Tuning a nanobody against an HTH arsR-type domain-containing protein

The target is an HTH arsR-type domain-containing protein: MQRLAETFKVLGDSMRTKIIFALSQEELCICDIANLLGATKSAVSHQLRILRNMRLVKNRKEGKMVFYPLDDEHITNLFSECLRHVEEYD

The starting nanobody, numbered sequentially along its chain: EVQLVESGGGLVQPGGSLRLSCAASGFEFLFYAMSWVRQAPGKGLEWIGRIGIAGNTDYNPSLQSLVTISRDNSKNTLYLQMNSLRAEDTATYYCARNYNRTGRMDYWGQGTTVTVSS

Structure prediction before any mutation:
Amino acid sequence: MQRLAETFKVLGDSMRTKIIFALSQEELCICDIANLLGATKSAVSHQLRILRNMRLVKNRKEGKMVFYPLDDEHITNLFSECLRHVEEYD
Amino acid sequence: EVQLVESGGGLVQPGGSLRLSCAASGFEFLFYAMSWVRQAPGKGLEWIGRIGIAGNTDYNPSLQSLVTISRDNSKNTLYLQMNSLRAEDTATYYCARNYNRTGRMDYWGQGTTVTVSS
């Protein structure tokens, strides 16, 4: 129960939510994420470190560092259900 | 409601070119990768390619020299440029929204028909 609550606290940030969802669609480097969100590389790098420490994203080097979700299916399904809920209650 | 509406299909002569459009609505287009798929009469679905949210493209190798996928996020529109068309390119062309980066597509348009014939 405590670990679940910590995960939701991390996901409860607008920028982190956008980063996770973007990474469900494509493996991205920091510059791509920054361009997509209209944010600085420093701000994105900080958020990615938080997400990696919570084991929500991973990285690997392919010339430059690329990021992707730890579990594409679980993260995508969580976000899809939340989006469906939000859109139904307008 | 998620909606994808293809347009720009029709009759074209062999060797010709055609640009298809897909108008997207009901979702945040900027945050989704998008795909084009076609189905020739009497055949199965053939994946053409996709364009990611950073604009990177990935194509079916057999079609790579003939097609270009682009997107205009300000118009919520996906494009497919096709060149040097031949009779075997006669098909119904669909745009689809990618569910995630595994290649699954969750919403499809109704399709637009392209006929290549002299």

Nothing here is measured in an assay; all structures and effects on binding are a model's predictions.

Problem: What happens when the nanobody takes Y to L at position 32 in CDR1 and R to E at position 104 in CDR3?

Solution: Predicted binding is about unchanged, so the starting design remains the current lead. Leucine rests against target F21 as tyrosine does, and neither residue at 104 makes steady contact. Binder I53 gains packing on target E26, but hydrogen bonds to target Q25 and E26 disappear.

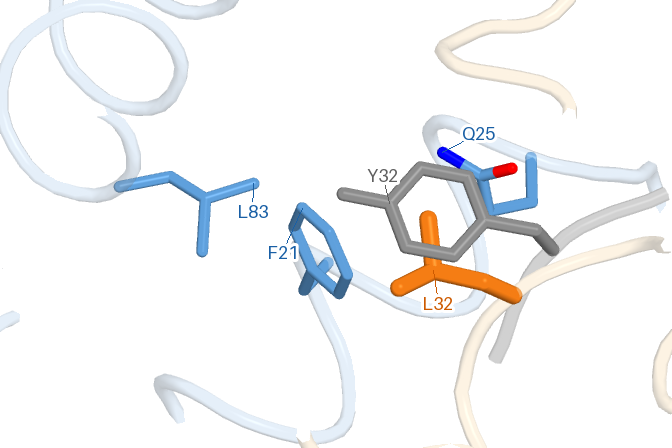
Y to L at position 32, with the old side chain gray, the new one orange and target F21, Q25 and L83 blue. In every panel, a dashed line is a polar contact in that particular model; the discussion ignores those that don't recur across predictions.

Problem: What does N to I at position 98 in CDR3 do?

Solution: It leaves predicted binding much the same and is not kept. Either side chain only grazes target Q25. Binder R50 gains a salt bridge to target E26, perhaps offsetting the hydrogen bonds that binder A54 and N56 lose there.

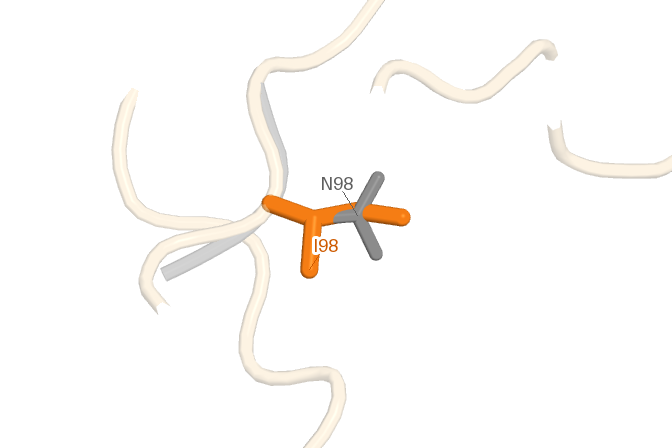
N to I at position 98, with the old binder overlaid on the new pose.

Problem: How about L to F at position 30 and Y to S at position 32 in CDR1, with Y to H at position 99 in CDR3?

Solution: This design is predicted to diminish binding sharply. The original residues pack against target L36, F21, T76 and S80, and no reliable pose emerges for their replacements. Lost packing is plausible, but no single mutation can be blamed.

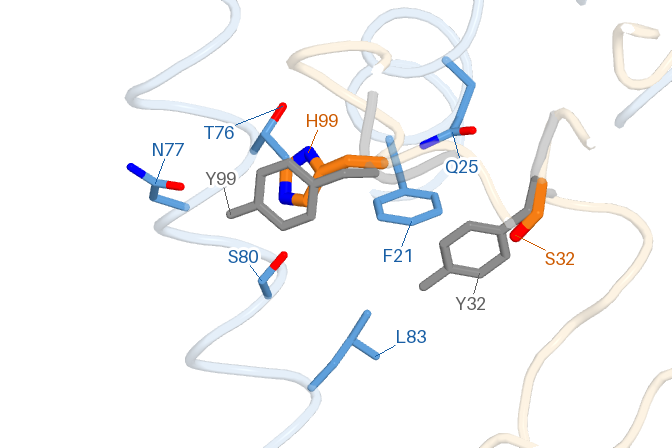
Y to H at position 99 and Y to S at position 32, overlaid near target F21, Q25 and S80.

Problem: What follows from Y to Q at position 99 and N to R at position 100?

Solution: The pair is predicted to greatly diminish binding. Both original CDR3 residues lie against target T76, and the tyrosine also hydrogen bonds to target N77. Flexible polar replacements may fit this helix poorly, though their placement is uncertain.

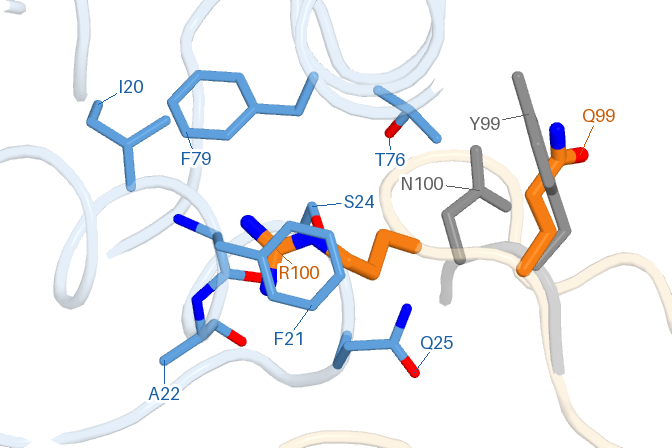
N to R at position 100 and Y to Q at position 99, overlaid near target F21, Q25 and T76.

Problem: How does CDR3 respond to Y to L at position 99, R to I at position 101 and Y to K at position 107?

Solution: Together they are predicted to boost binding, making this design the current lead. Binder L99 and I101 preserve the backbone hydrogen bonds to target Q25 and S24, although the arginine's salt bridges to target E27 and D72 go. Binder K107 merely brushes target E87. Elsewhere, binder N98 and N100 gain hydrogen bonds to target Q25 and S80, and binder Y32 reaches target L83. The smaller side chains may help the loop settle, but the mutations' contributions cannot be separated.

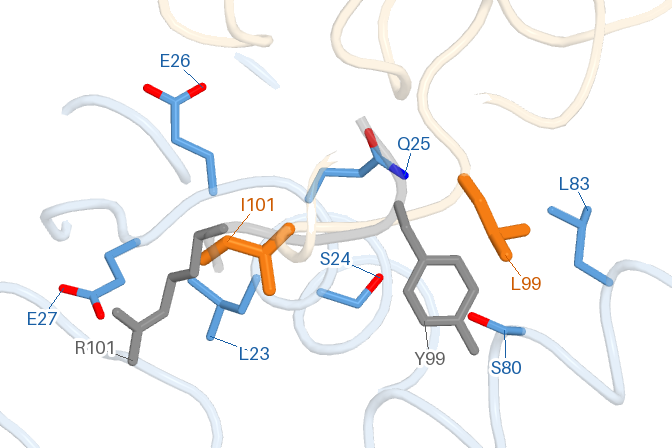
R to I at position 101 and Y to L at position 99, near target S24, Q25, E27 and S80.

Problem: What if Y to L at position 32 joins two CDR2 mutations, R to K at position 50 and G to R at position 52?

Solution: The combination is predicted to diminish binding. Binder R52 gains packing on target E26, but binder L32 misses target L83, binder N98 loses its bond to target Q25, and binder I101 stops packing against target S24. These losses may outweigh the gain.

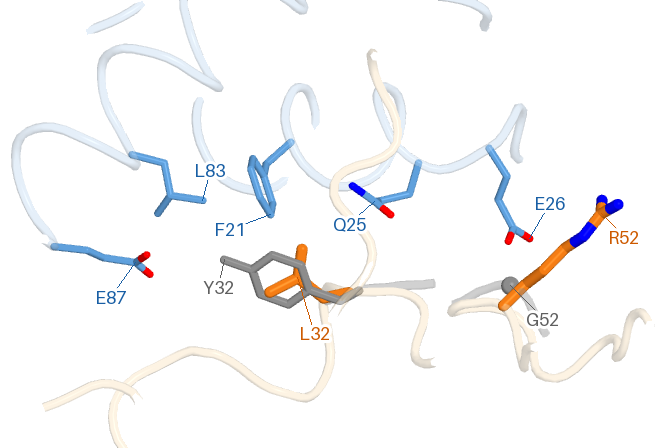
Y to L at position 32 and G to R at position 52, near target F21, E26 and L83.

Problem: How does N to I at position 98 fare in the current lead?

Solution: Here it is predicted to diminish binding. The asparagine now has a backbone hydrogen bond to target Q25 to lose, which may explain the different result. Binder L99 also slips off target S80.

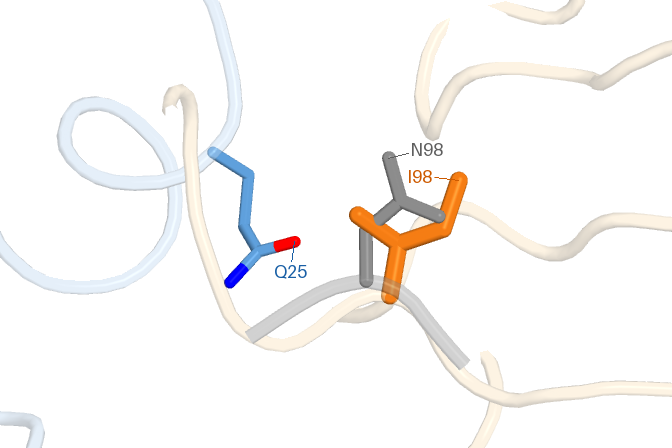
N to I at position 98, beside target Q25.

Problem: What comes of A to Y at position 33 in CDR1 and G to H at position 52?

Solution: Binding is predicted to diminish steeply. The alanine's backbone bonds to target Q25, while the glycine lies beside target E26. Rings may crowd these spots, although there is no dependable pose to show it.

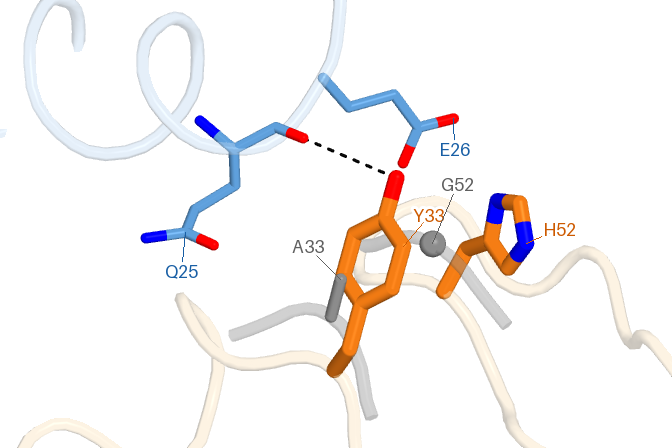
A to Y at position 33 and G to H at position 52, near target Q25 and E26.

Problem: What about Y to T at position 32, L to H at position 99 and I to K at position 101?

Solution: These mutations are predicted to diminish binding severely, and the complex becomes uncertain. All three put more polar side chains where the current lead packs against the target, including at its F21, S80 and S24, which probably weakens that packing.

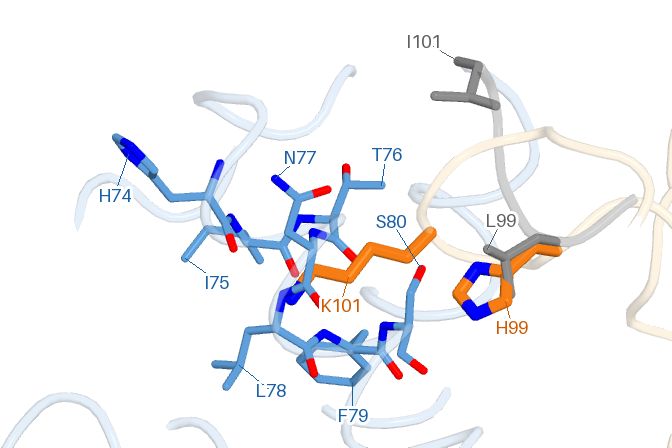
I to K at position 101 and L to H at position 99, overlaid near target T76, N77 and S80.

Problem: What is the effect of A to Y at position 33, N to Q at position 98 and N to H at position 100?

Solution: Predicted binding diminishes greatly, with no clear bound arrangement. The original residues hydrogen bond to target Q25 and S80, and larger ones may disrupt that network.

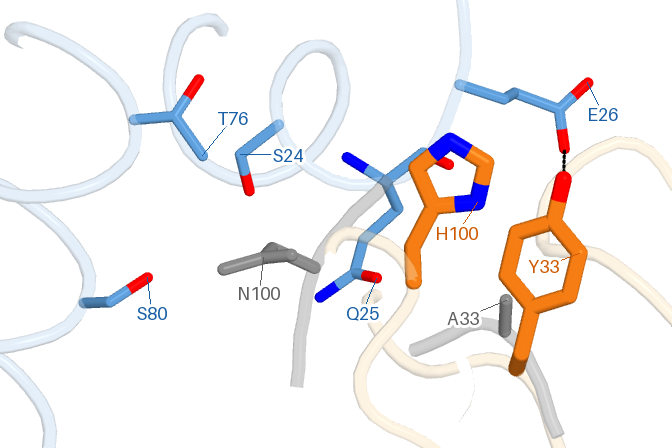
N to H at position 100 and A to Y at position 33, near target Q25, T76 and S80.

Problem: What does I to G at position 101 do alone?

Solution: It is predicted to diminish binding drastically. Isoleucine covers target S24, Q25 and E26 while pairing its backbone with that of target S24. Glycine removes the side chain and may loosen the loop, though the model cannot place this design reliably.

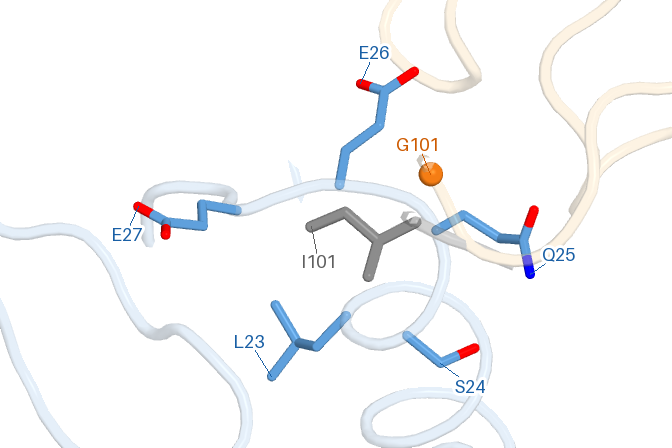
I to G at position 101, near target S24, Q25 and E26.

Problem: How does N to R at position 56 in CDR2 play out?

Solution: The mutation is predicted to boost binding and joins the current lead. Asparagine offers a hydrogen bond to target E26, whereas arginine forms salt bridges with target E26 and D32 and bonds to the backbone of target E27. Its reach and positive charge appear to suit this acidic patch.

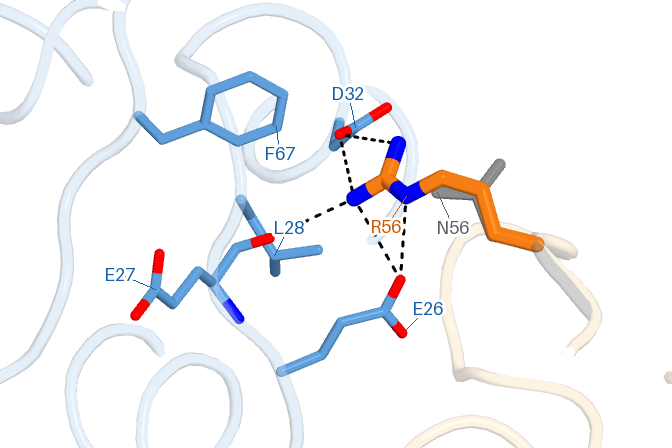
N to R at position 56, near target E26, E27 and D32.

Problem: What happens with F to T at position 31 in CDR1, plus I to H at position 53 and R to H at position 56 in CDR2?

Solution: The trio is predicted to strongly diminish binding. In the current lead, binder F31 and I53 cover hydrophobic surface including target F21, L28 and L36, and binder R56 supplies salt bridges. Both packing and charge pairing probably suffer, but the new pose is unresolved.

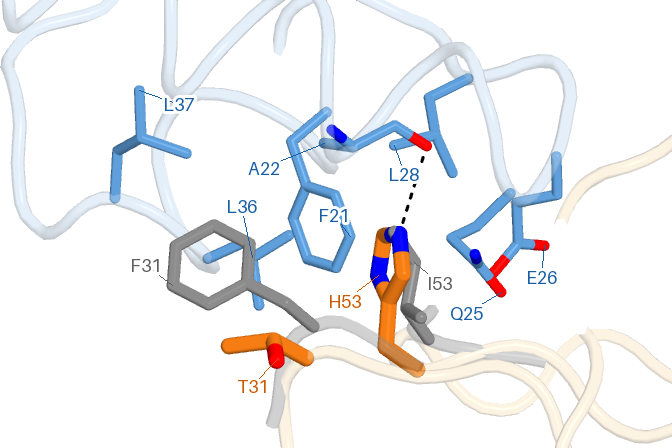
I to H at position 53 and F to T at position 31, near target F21, L28 and L36.

Problem: With binder R56 in place, what does N to I at position 98 do?

Solution: Binding is again predicted to diminish. The backbone bond to target Q25 goes, as do binder A54's bond to target E26 and binder I101's packing on target S24, suggesting that the disturbance spreads.

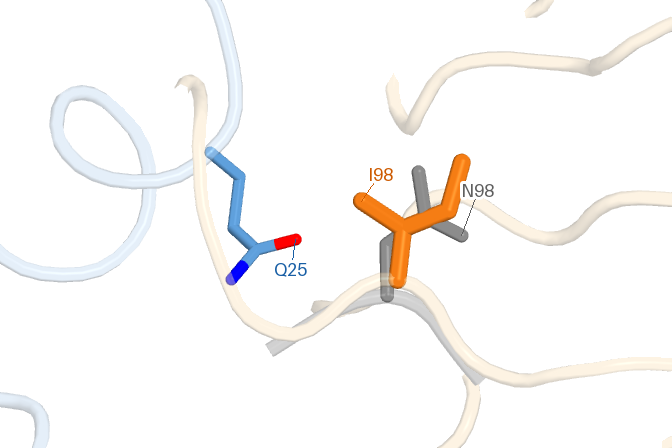
N to I at position 98, with target Q25.

Problem: What results from R to N at position 56, L to Y at position 99 and I to R at position 101?

Solution: Restoring these starting residues is predicted to diminish binding substantially. Binder R101 regains a salt bridge to target E27, but binder N56 makes no stable contact, and binder N98 and N100 lose their bonds to target Q25 and S80. The recovered charge pair apparently cannot compensate.

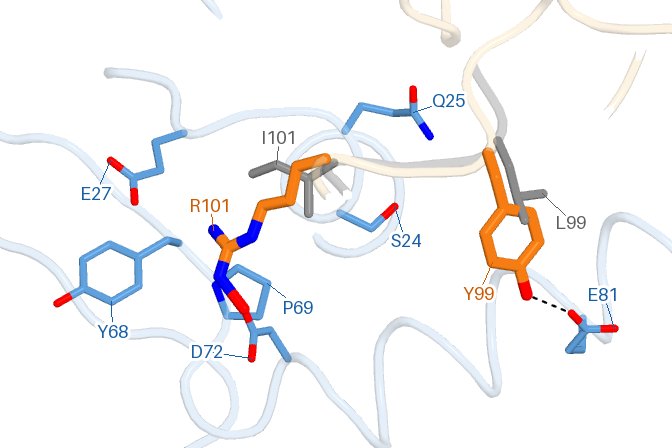
I to R at position 101 and L to Y at position 99, near target S24, Q25, E27 and E81.

Problem: How about F to H at position 31 by itself?

Solution: This swap is predicted to diminish binding sharply. Phenylalanine spans target F21, L36 and L37, while histidine holds only the first, and binder L30 also leaves target L36. A smaller, polar ring seems a poor match for this hydrophobic patch.

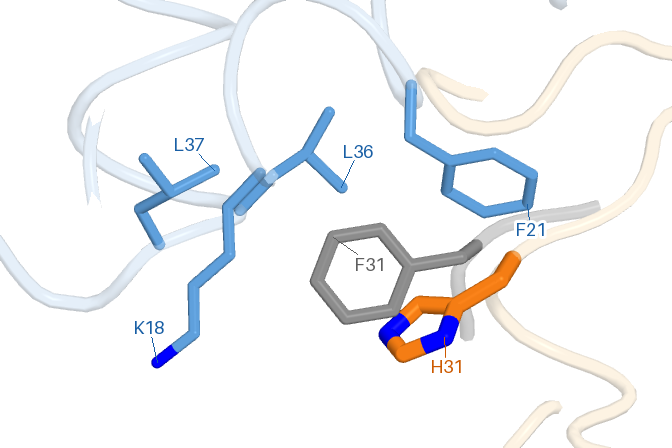
F to H at position 31, near target K18, F21, L36 and L37.

Problem: And F to Q at position 31 with N to L at position 98?

Solution: Predicted binding diminishes steeply here too. Like histidine, glutamine keeps target F21 but loses target L36 and L37, while binder L98 lacks the backbone bond to target Q25. Both losses probably contribute.

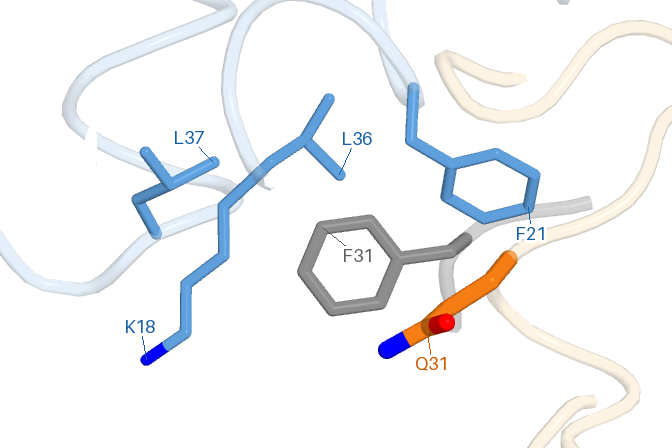
F to Q at position 31, near target K18, F21, L36 and L37.

Problem: What do A to Q at position 33 and N to Q at position 98 bring?

Solution: They are predicted to greatly diminish binding. Both glutamines still hydrogen bond to target Q25, but binder I53 stops packing there, binder A54 loses its bond to target E26, and binder L99 leaves target S80. The added bulk may displace these neighbors.

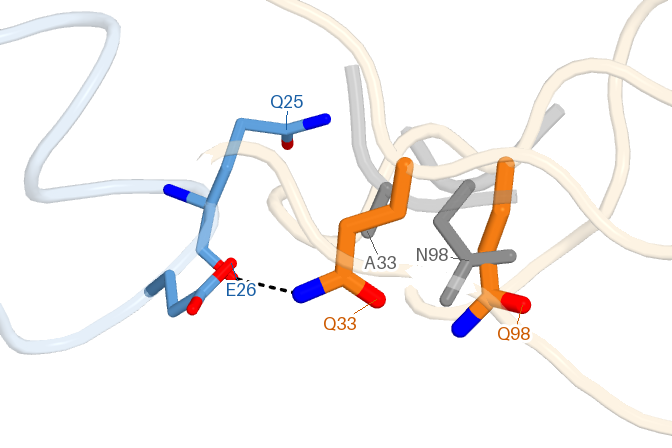
A to Q at position 33 and N to Q at position 98, near target Q25 and E26.

Problem: How do Y to L at position 32 and R to E at position 104 fare in the current lead?

Solution: This once neutral pair is now predicted to boost binding, and both mutations are kept. Binder L32 retains target F21 but gives up target L83. In this background binder R104 sits near the like-charged target R84, so glutamate, despite making no lasting contact, may relieve repulsion. Neither mutation is tested alone.

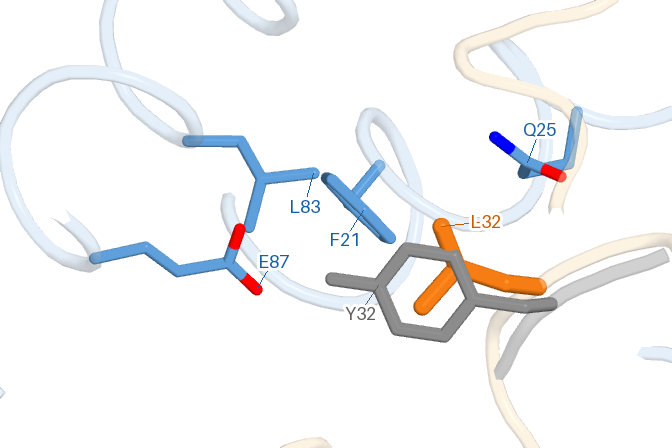
Y to L at position 32, near target F21, Q25, L83 and E87.

The best design overall carries L32, R56, L99, I101, E104 and K107, which together are predicted to boost binding greatly over the start: EVQLVESGGGLVQPGGSLRLSCAASGFEFLFLAMSWVRQAPGKGLEWIGRIGIAGRTDYNPSLQSLVTISRDNSKNTLYLQMNSLRAEDTATYYCARNLNITGEMDKWGQGTTVTVSS

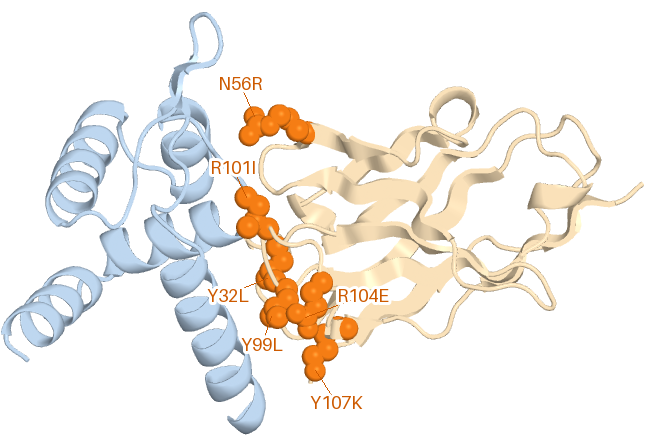
The final complex, with the target pale blue, the binder pale orange and the side chains that differ from the start as orange spheres.

The predictions favor a binder that covers this target's hydrophobic surface and grips its stretch from S24 to E27. Phenylalanine at binder position 31 spans target F21, L36 and L37, flanked by leucines at binder positions 30 and 32, while binder I53 covers target A22 and L28. The backbones of binder A33, I53, A54, L99 and I101 bond to target S24, Q25 and E26. Aliphatic side chains at binder positions 99 and 101 do well together, and arginine at binder position 56 suits the acidic target E26 and D32.

The predictions disfavor polar residues at binder position 31, glycine at 101, and replacing binder N98 once its backbone bonds to target Q25. Less directly, the combined mutations suggest keeping binder positions 33 and 52 small and avoiding positive charge near target R84.